Biochemist: The target is Ribonuclease P protein component 1: MSITPENLVRHELIGLRVEIKKSTNSSQVGLKGVVIDESYKTLKIEVKFGEKTIPKENVIFIFTIPNGTKVQVNGKVLLGRPEDRVKKKLARW

The starting nanobody, numbered sequentially, is: QWQLVESGGGLVQAGGSLRLSCTASGFTSTPNLMGWYRQTAGNEREWVAFINLNGYPSYADSVKGRFTISRDNAKNTVYLQMNSLKPEDTAVYYCAANSKSEGRGLHWGQGTPVTVSS

In silico complex, binder last:
Amino acid sequence: MSITPENLVRHELIGLRVEIKKSTNSSQVGLKGVVIDESYKTLKIEVKFGEKTIPKENVIFIFTIPNGTKVQVNGKVLLGRPEDRVKKKLARW
Amino acid sequence: QWQLVESGGGLVQAGGSLRLSCTASGFTSTPNLMGWYRQTAGNEREWVAFINLNGYPSYADSVKGRFTISRDNAKNTVYLQMNSLKPEDTAVYYCAANSKSEGRGLHWGQGTPVTVSS
Repeated sequence: MSITPENLVRHELIGLRVEIKKSTNSSQVGLKGVVIDESYKTLKIEVKFGEKTIPKENVIFIFTIPNGTKVQVNGKVLLGRPEDRVKKKLARW
Repeated sequence: QWQLVESGGGLVQAGGSLRLSCTASGFTSTPNLMGWYRQTAGNEREWVAFINLNGYPSYADSVKGRFTISRDNAKNTVYLQMNSLKPEDTAVYYCAANSKSEGRGLHWGQGTPVTVSS
């Protein structure tokens, strides 16, 4: 299944390029890297030098999907365990 | 216990190609993420490419379009095809893997040196 802007929030995030667009923690803004792990409330991102653990809910992320498209995502919509988030057939249809 | 074993490094002229491989053994489950870092003398290790369990690759900007990462999940093996090599690509290349069953963070191999001569 190809990742699209529409299905990104239901897709595996580990391995995607990510940039932090906005954060309540200003030191996080502009961090770029790749997602290496995910928990209920956090993403772990490998940056150029080391790793950072970033809360999902106070952050606006920009993900790059395989076709090169950049997708802005409010981290609140990513809350939840990865296995639950990926399986979620969203009832908002 | 767990091991990451790299192979395929060596000496090559600029413009040439190399293919690195790395096999993970001793991991309880298939690594969620496998990939490559590189390190030049006196510098910190930088990530090069990652590929997740679904086969989705990500590349550092400096190698995009020249390097291709792939994996064989049945063999817990990751490959890095390096084309159009430049002297700037000279480094020790480290295999890396992340597995939820093996604790936190990334695990690294011992490295395989790559030298690109001009």

Structural biologist: Every structure here is predicted, and every binding outcome is inferred from those structures rather than measured.

Biochemist: Would you keep the N98G, E102Y variant or drop it?

Structural biologist: Keep it; predicted binding improves, making it the template for further substitutions. In CDR3, Glu102 has no steady contact, whereas Tyr102 hydrogen-bonds to target Glu12 and packs against Glu12, Ile14, Pro82 and Glu83. A neutral ring plausibly suits that partly acidic patch better than a carboxylate. Gly98 gives up a hydrogen bond to the target's Ile36 backbone, while binder Gly103 gains one to Asp37.

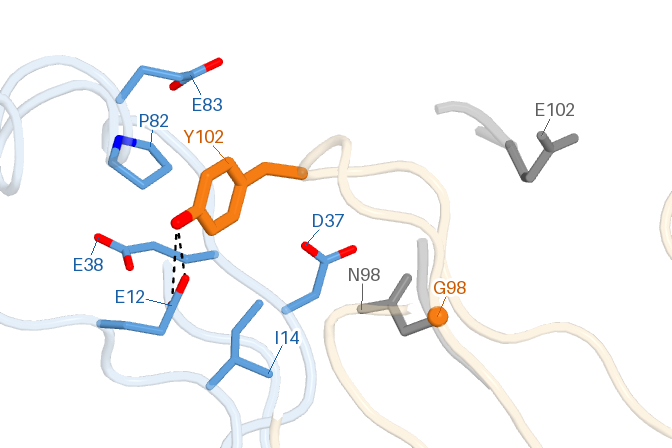
E102Y and N98G near target Glu12, Ile14, Pro82 and Glu83, with old side chains gray, new ones orange and target residues blue. Only one of the repeated predictions is pictured each time, with dashes for its possible hydrogen bonds; a bond that most other predictions lack is treated as absent in the text.

Biochemist: Claim: S58T with Y102E beats the template. Agree or disagree?

Structural biologist: Disagree; it is predicted to bind worse. In CDR2, Thr58 keeps serine's contacts with target Gly15 and Arg17 and adds Val34. Glu102 loses all the tyrosine's contacts, and the CDR3 backbone releases target Asp37, so I suspect Y102E.

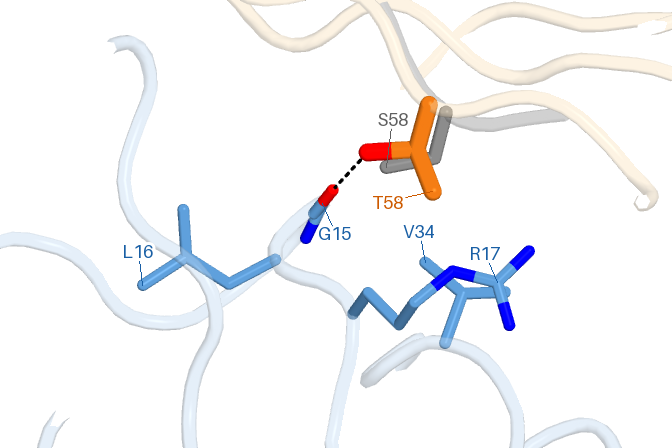
S58T beside target Gly15, Leu16, Arg17 and Val34.

Biochemist: How do F50N, Y59W, Y102N and G105R change affinity?

Structural biologist: They probably lower it sharply, and no reliable pose emerges. In the template, Phe50 lies against target Val34, Ile36 and Glu46. Losing both that ring and Tyr102 could strip away much of the packing, though no substitution is isolated.

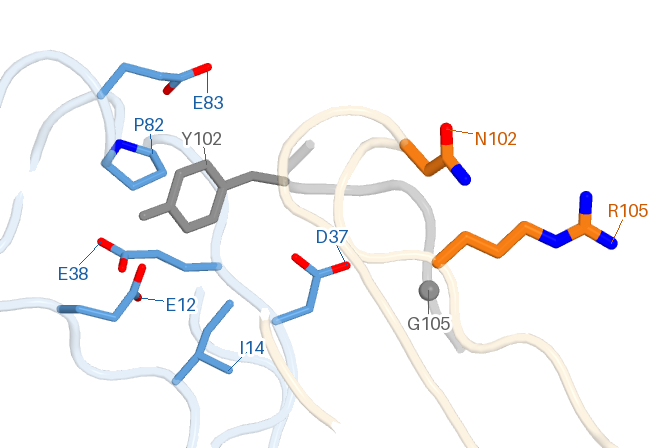
Y102N and G105R overlaid on the template's pose, near target Glu12, Ile14 and Asp37.

Biochemist: Keep or drop Y56N with L106F?

Structural biologist: Drop it; predicted binding suffers badly, and the nanobody's placement is uncertain. The template's Tyr56 rests on target Pro66, while its Leu106 only grazes Ile36. A small polar asparagine may cover the proline poorly.

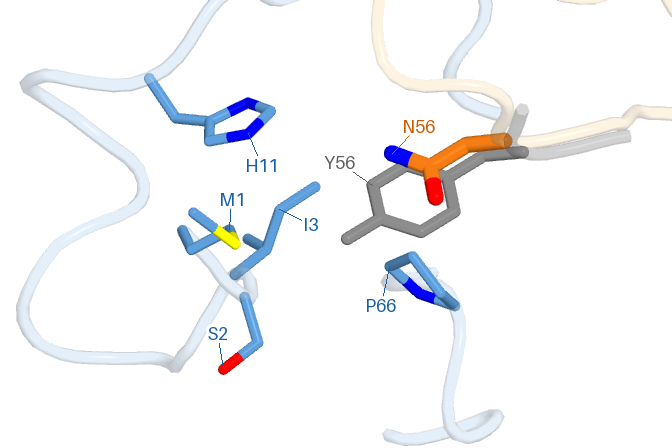
Y56N near target Ile3, His11 and Pro66.

Biochemist: Claim: N54D with L106I makes a better binder. Agree?

Structural biologist: Disagree; modelled binding is weaker. Asp54, like asparagine, just brushes target His11, and Ile106 now packs against target Ile36. However, binder Tyr102 loses Glu12 and binder Ser58 loses Arg17, which may outweigh that gain.

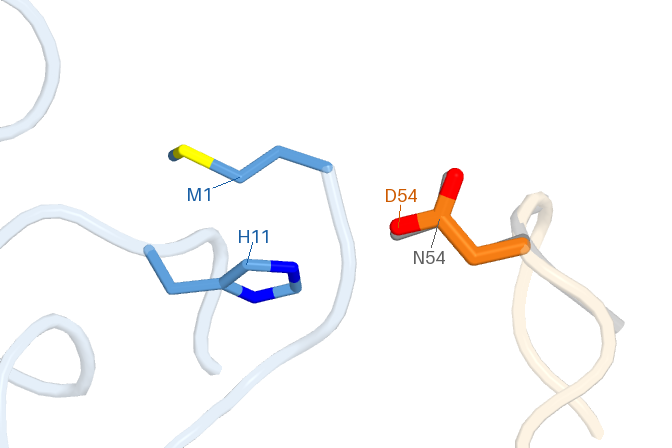
N54D beside target Met1 and His11.

Biochemist: What do L33D and S58R do to affinity?

Structural biologist: They probably leave it unchanged, so the template stays. In CDR1, Asp33 loses leucine's packing against target Ile14 and Ile36. Arg58 hydrogen-bonds to the target backbone at Ile36 instead of Gly15. The nanobody sits differently, so this says little about tolerance in the template's pose.

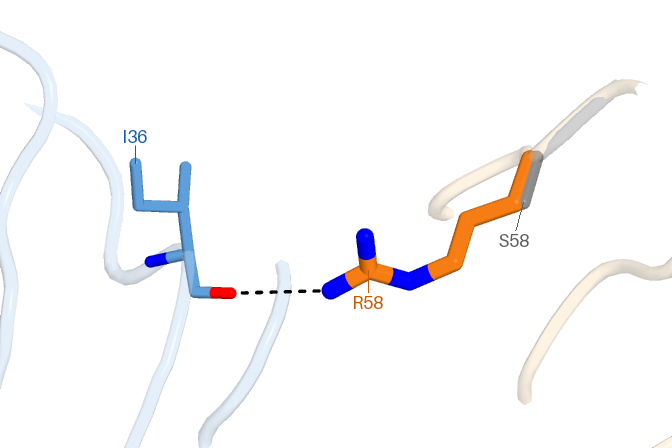
S58R near target Ile36, with the old binder overlaid on the new pose.

Biochemist: Would you keep S58D with Y102N?

Structural biologist: No; predicted binding falls steeply, without a dependable pose. Asparagine presumably cannot replace Tyr102's broad packing, and Asp58 puts a charge where serine bonds to the target's Gly15 backbone.

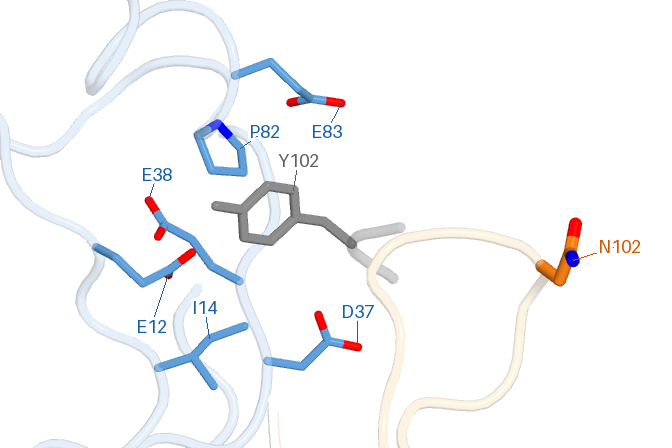
Y102N overlaid on the template's pose, near target Glu12, Ile14, Pro82 and Glu83.

Biochemist: Claim: S58D with G105E improves on the template. Agree?

Structural biologist: Disagree; it is expected to bind far worse, and its pose is unresolved even with Tyr102 present. The template's Gly105 backbone bonds to target Asp37, so glutamate there might be repelled or distort the loop. Asp58 may also contribute.

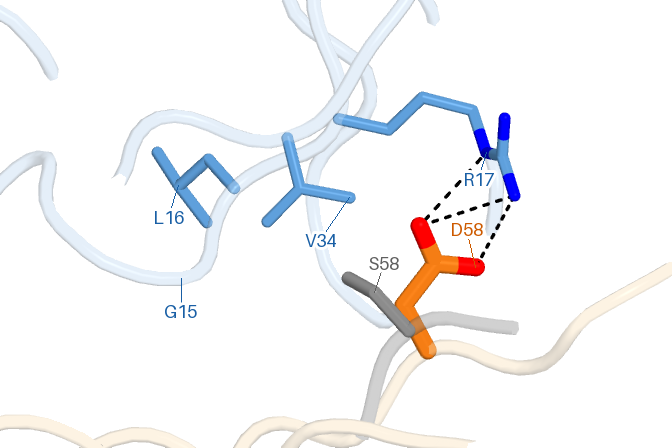
S58D beside target Gly15, Arg17 and Val34.

Biochemist: How do S58R and Y102F affect affinity?

Structural biologist: They probably reduce it greatly, leaving no trustworthy pose. Phe102 lacks the hydroxyl that likely bonds to target Glu12, and Arg58 may be too long for the site by target Gly15. That would fit arginine's earlier appearance in a different pose.

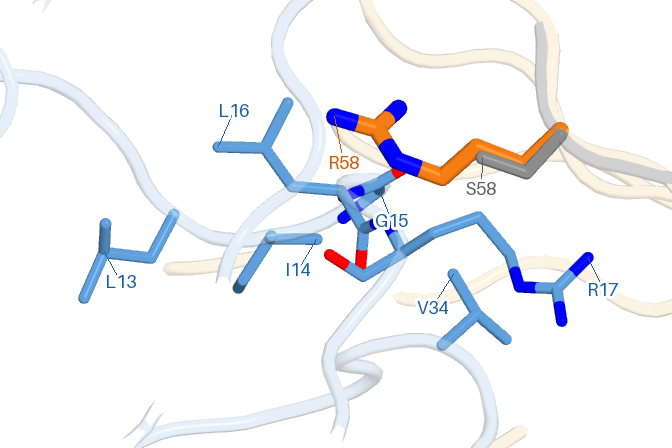
S58R overlaid on the template's pose, near target Gly15, Arg17 and Val34.

Biochemist: Keep or drop N54L with S58G?

Structural biologist: Drop it; computed binding is much poorer, with no convincing placement. Gly58 has no side chain to bond to target Gly15. The template's Asn54 hardly reaches target His11, so contacts say little about leucine there.

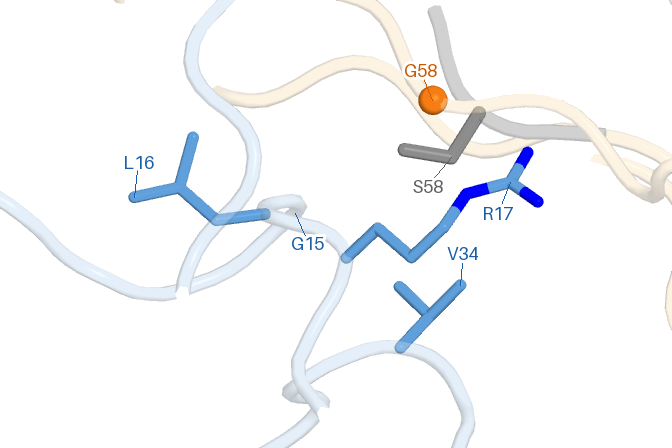
S58G beside target Gly15, Arg17 and Val34.

Biochemist: Claim: N54Y with S58N binds better. Agree?

Structural biologist: Agree, as a prediction, and it becomes the template. Tyr54 turns a glancing contact into packing against target His11 and Glu12. Asn58 keeps the bond to target Gly15, adds one to Arg17 and touches Val34. The larger ring and the amide may both help.

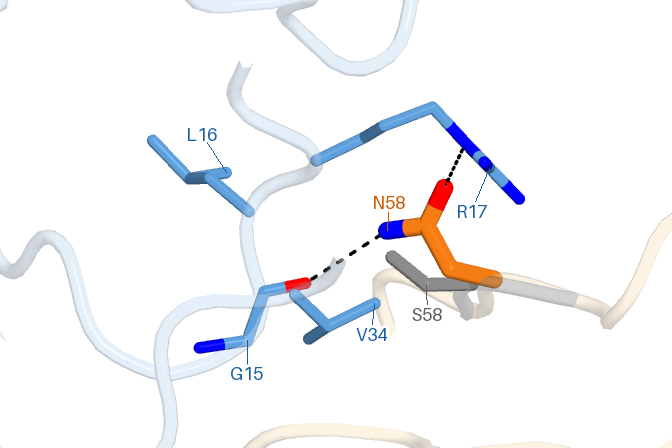
S58N beside target Gly15, Arg17 and Val34.

Biochemist: How do Y54F and Y56R change affinity?

Structural biologist: They probably lower it a great deal, and the pose becomes unreliable. The template's Tyr56 hydrogen-bonds to target Ser2 and packs against Ile3 and Pro66, a largely nonpolar patch that may disfavor arginine. Losing Tyr54's hydroxyl could matter too.

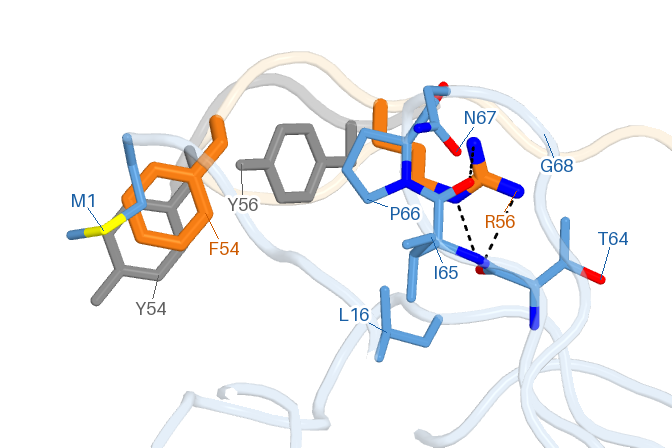
Y56R and Y54F near target Leu16, Ile65 and Pro66.

Biochemist: Would you keep N32I, Y56I, G98K and L106M together?

Structural biologist: Yes; predicted binding improves, and this is the new template. Lys98 forms a salt bridge with target Asp37 and packs against Ile14 and Ile36, where glycine offers nothing steady. Ile32 adds target Glu12 to its Ile14 contact, and Ile56 trades target Ser2 and Ile3 for Leu16 while keeping Pro66. Met106 has no stable partner, and binder Gly105 loses Asp37. Lysine's charge and long aliphatic stem look well matched, but the credit belongs to the set.

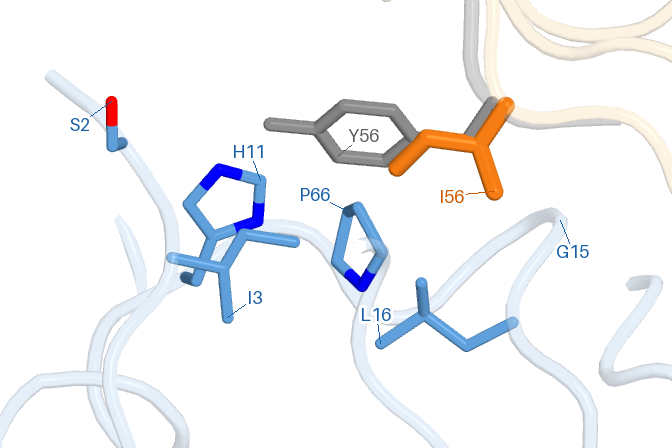
Y56I among target Ser2, Ile3, Leu16 and Pro66.

Biochemist: Claim: I56Y with Y102E beats that template. Agree?

Structural biologist: Disagree; modelled binding weakens. Tyr56 keeps target Leu16 and Pro66 and adds Ile3, but Glu102 again makes no lasting contact, and binder Lys98 loses its packing on Ile14 and Ile36. A new salt bridge from binder Lys100 to Glu12 apparently cannot compensate.

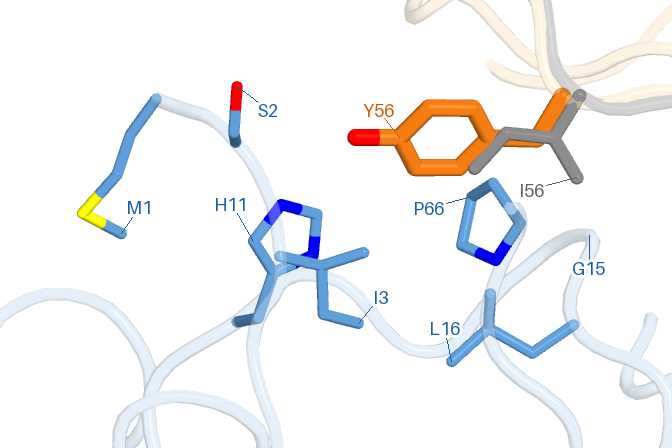
I56Y near target Ile3, Leu16 and Pro66.

Biochemist: What do I32V and L33N do to affinity?

Structural biologist: They probably cut it severely, with no pose to trust. Both reduce the hydrophobic surface that CDR1 offers around target Ile14 and Ile36, a plausible cause. The tolerated Asp33 variant is polar there too, but sits differently.

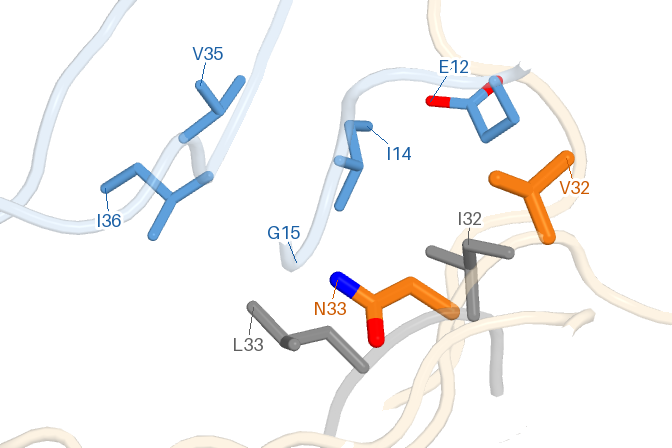
L33N and I32V near target Glu12, Ile14 and Ile36.

Biochemist: Keep or drop I32Y with I56Y?

Structural biologist: Drop it; predicted binding is far worse. Tyr56 again adds target Ile3, and binder Arg104 gains a salt bridge to Asp37. But Tyr32 and Tyr102 both lack contact with target Glu12, and binder Lys98 leaves Ile14. A bulky ring at 32 may disturb that cluster.

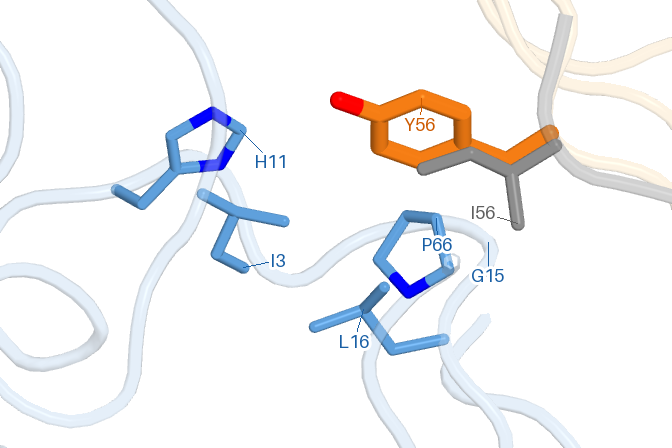
I56Y beside target Ile3, His11, Leu16 and Pro66.

Biochemist: Claim: I56V with Y59V is better. Agree?

Structural biologist: Disagree; this step is predicted to be about equal, so the template stays. Val56 keeps target Pro66 but loses Leu16. Binder position 59 bonds to Arg17 through its backbone, which likely explains why valine serves.

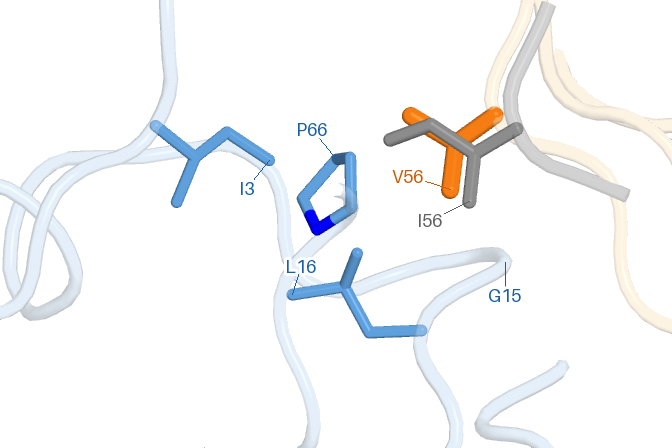
I56V near target Leu16 and Pro66.

Biochemist: How do N58S and M106L change affinity?

Structural biologist: They probably lower it. Ser58 retains target Gly15, Arg17 and Val34, neither residue at 106 makes steady contact, and the framework even gains contacts with target Lys48. The contacts don't explain this loss.

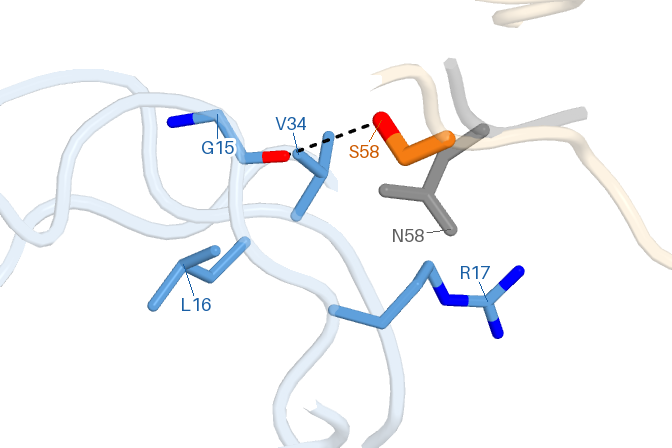
N58S beside target Gly15, Arg17 and Val34.

Biochemist: Which design is best overall?

Structural biologist: The template carrying N32I, N54Y, Y56I, S58N, N98K, E102Y and L106M. It is predicted to bind far better than the start, with moderate confidence in its interface: QWQLVESGGGLVQAGGSLRLSCTASGFTSTPILMGWYRQTAGNEREWVAFINLYGIPNYADSVKGRFTISRDNAKNTVYLQMNSLKPEDTAVYYCAAKSKSYGRGMHWGQGTPVTVSS

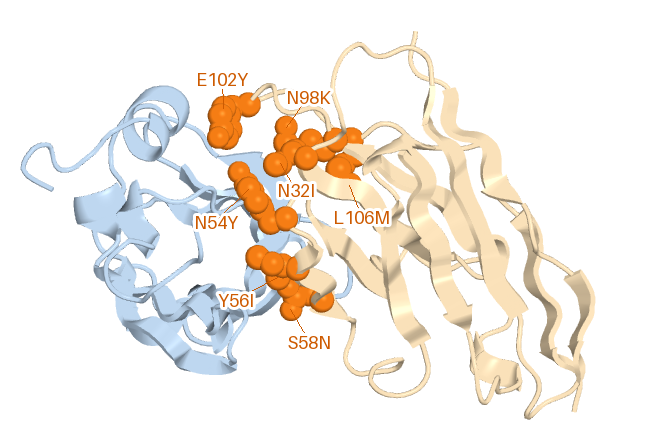
The final complex, with the target pale blue, the binder pale orange and side chains that differ from the start as orange spheres.

Biochemist: What does this target want from a binder?

Structural biologist: The predictions favor hydrophobic cover over target Ile14, Val34 and Ile36, supplied by binder Ile32, Leu33, Trp47 and Phe50. In CDR3 they favor tyrosine at 102, reaching target Glu12 and Pro82, and lysine at 98, pairing with target Asp37. In CDR2 they favor tyrosine at 54, an aliphatic residue at 56 and a compact, neutral hydrogen-bonding residue such as asparagine at 58. Binder Tyr37 and Asn52 add hydrogen bonds to target Glu46 and the Ile14 backbone, respectively.

They disfavor replacing Tyr102, acids at 58 or 105, asparagine or arginine at 56, and a bulky ring at 32. Since the substitutions all come in groups, each single-position preference remains an inference.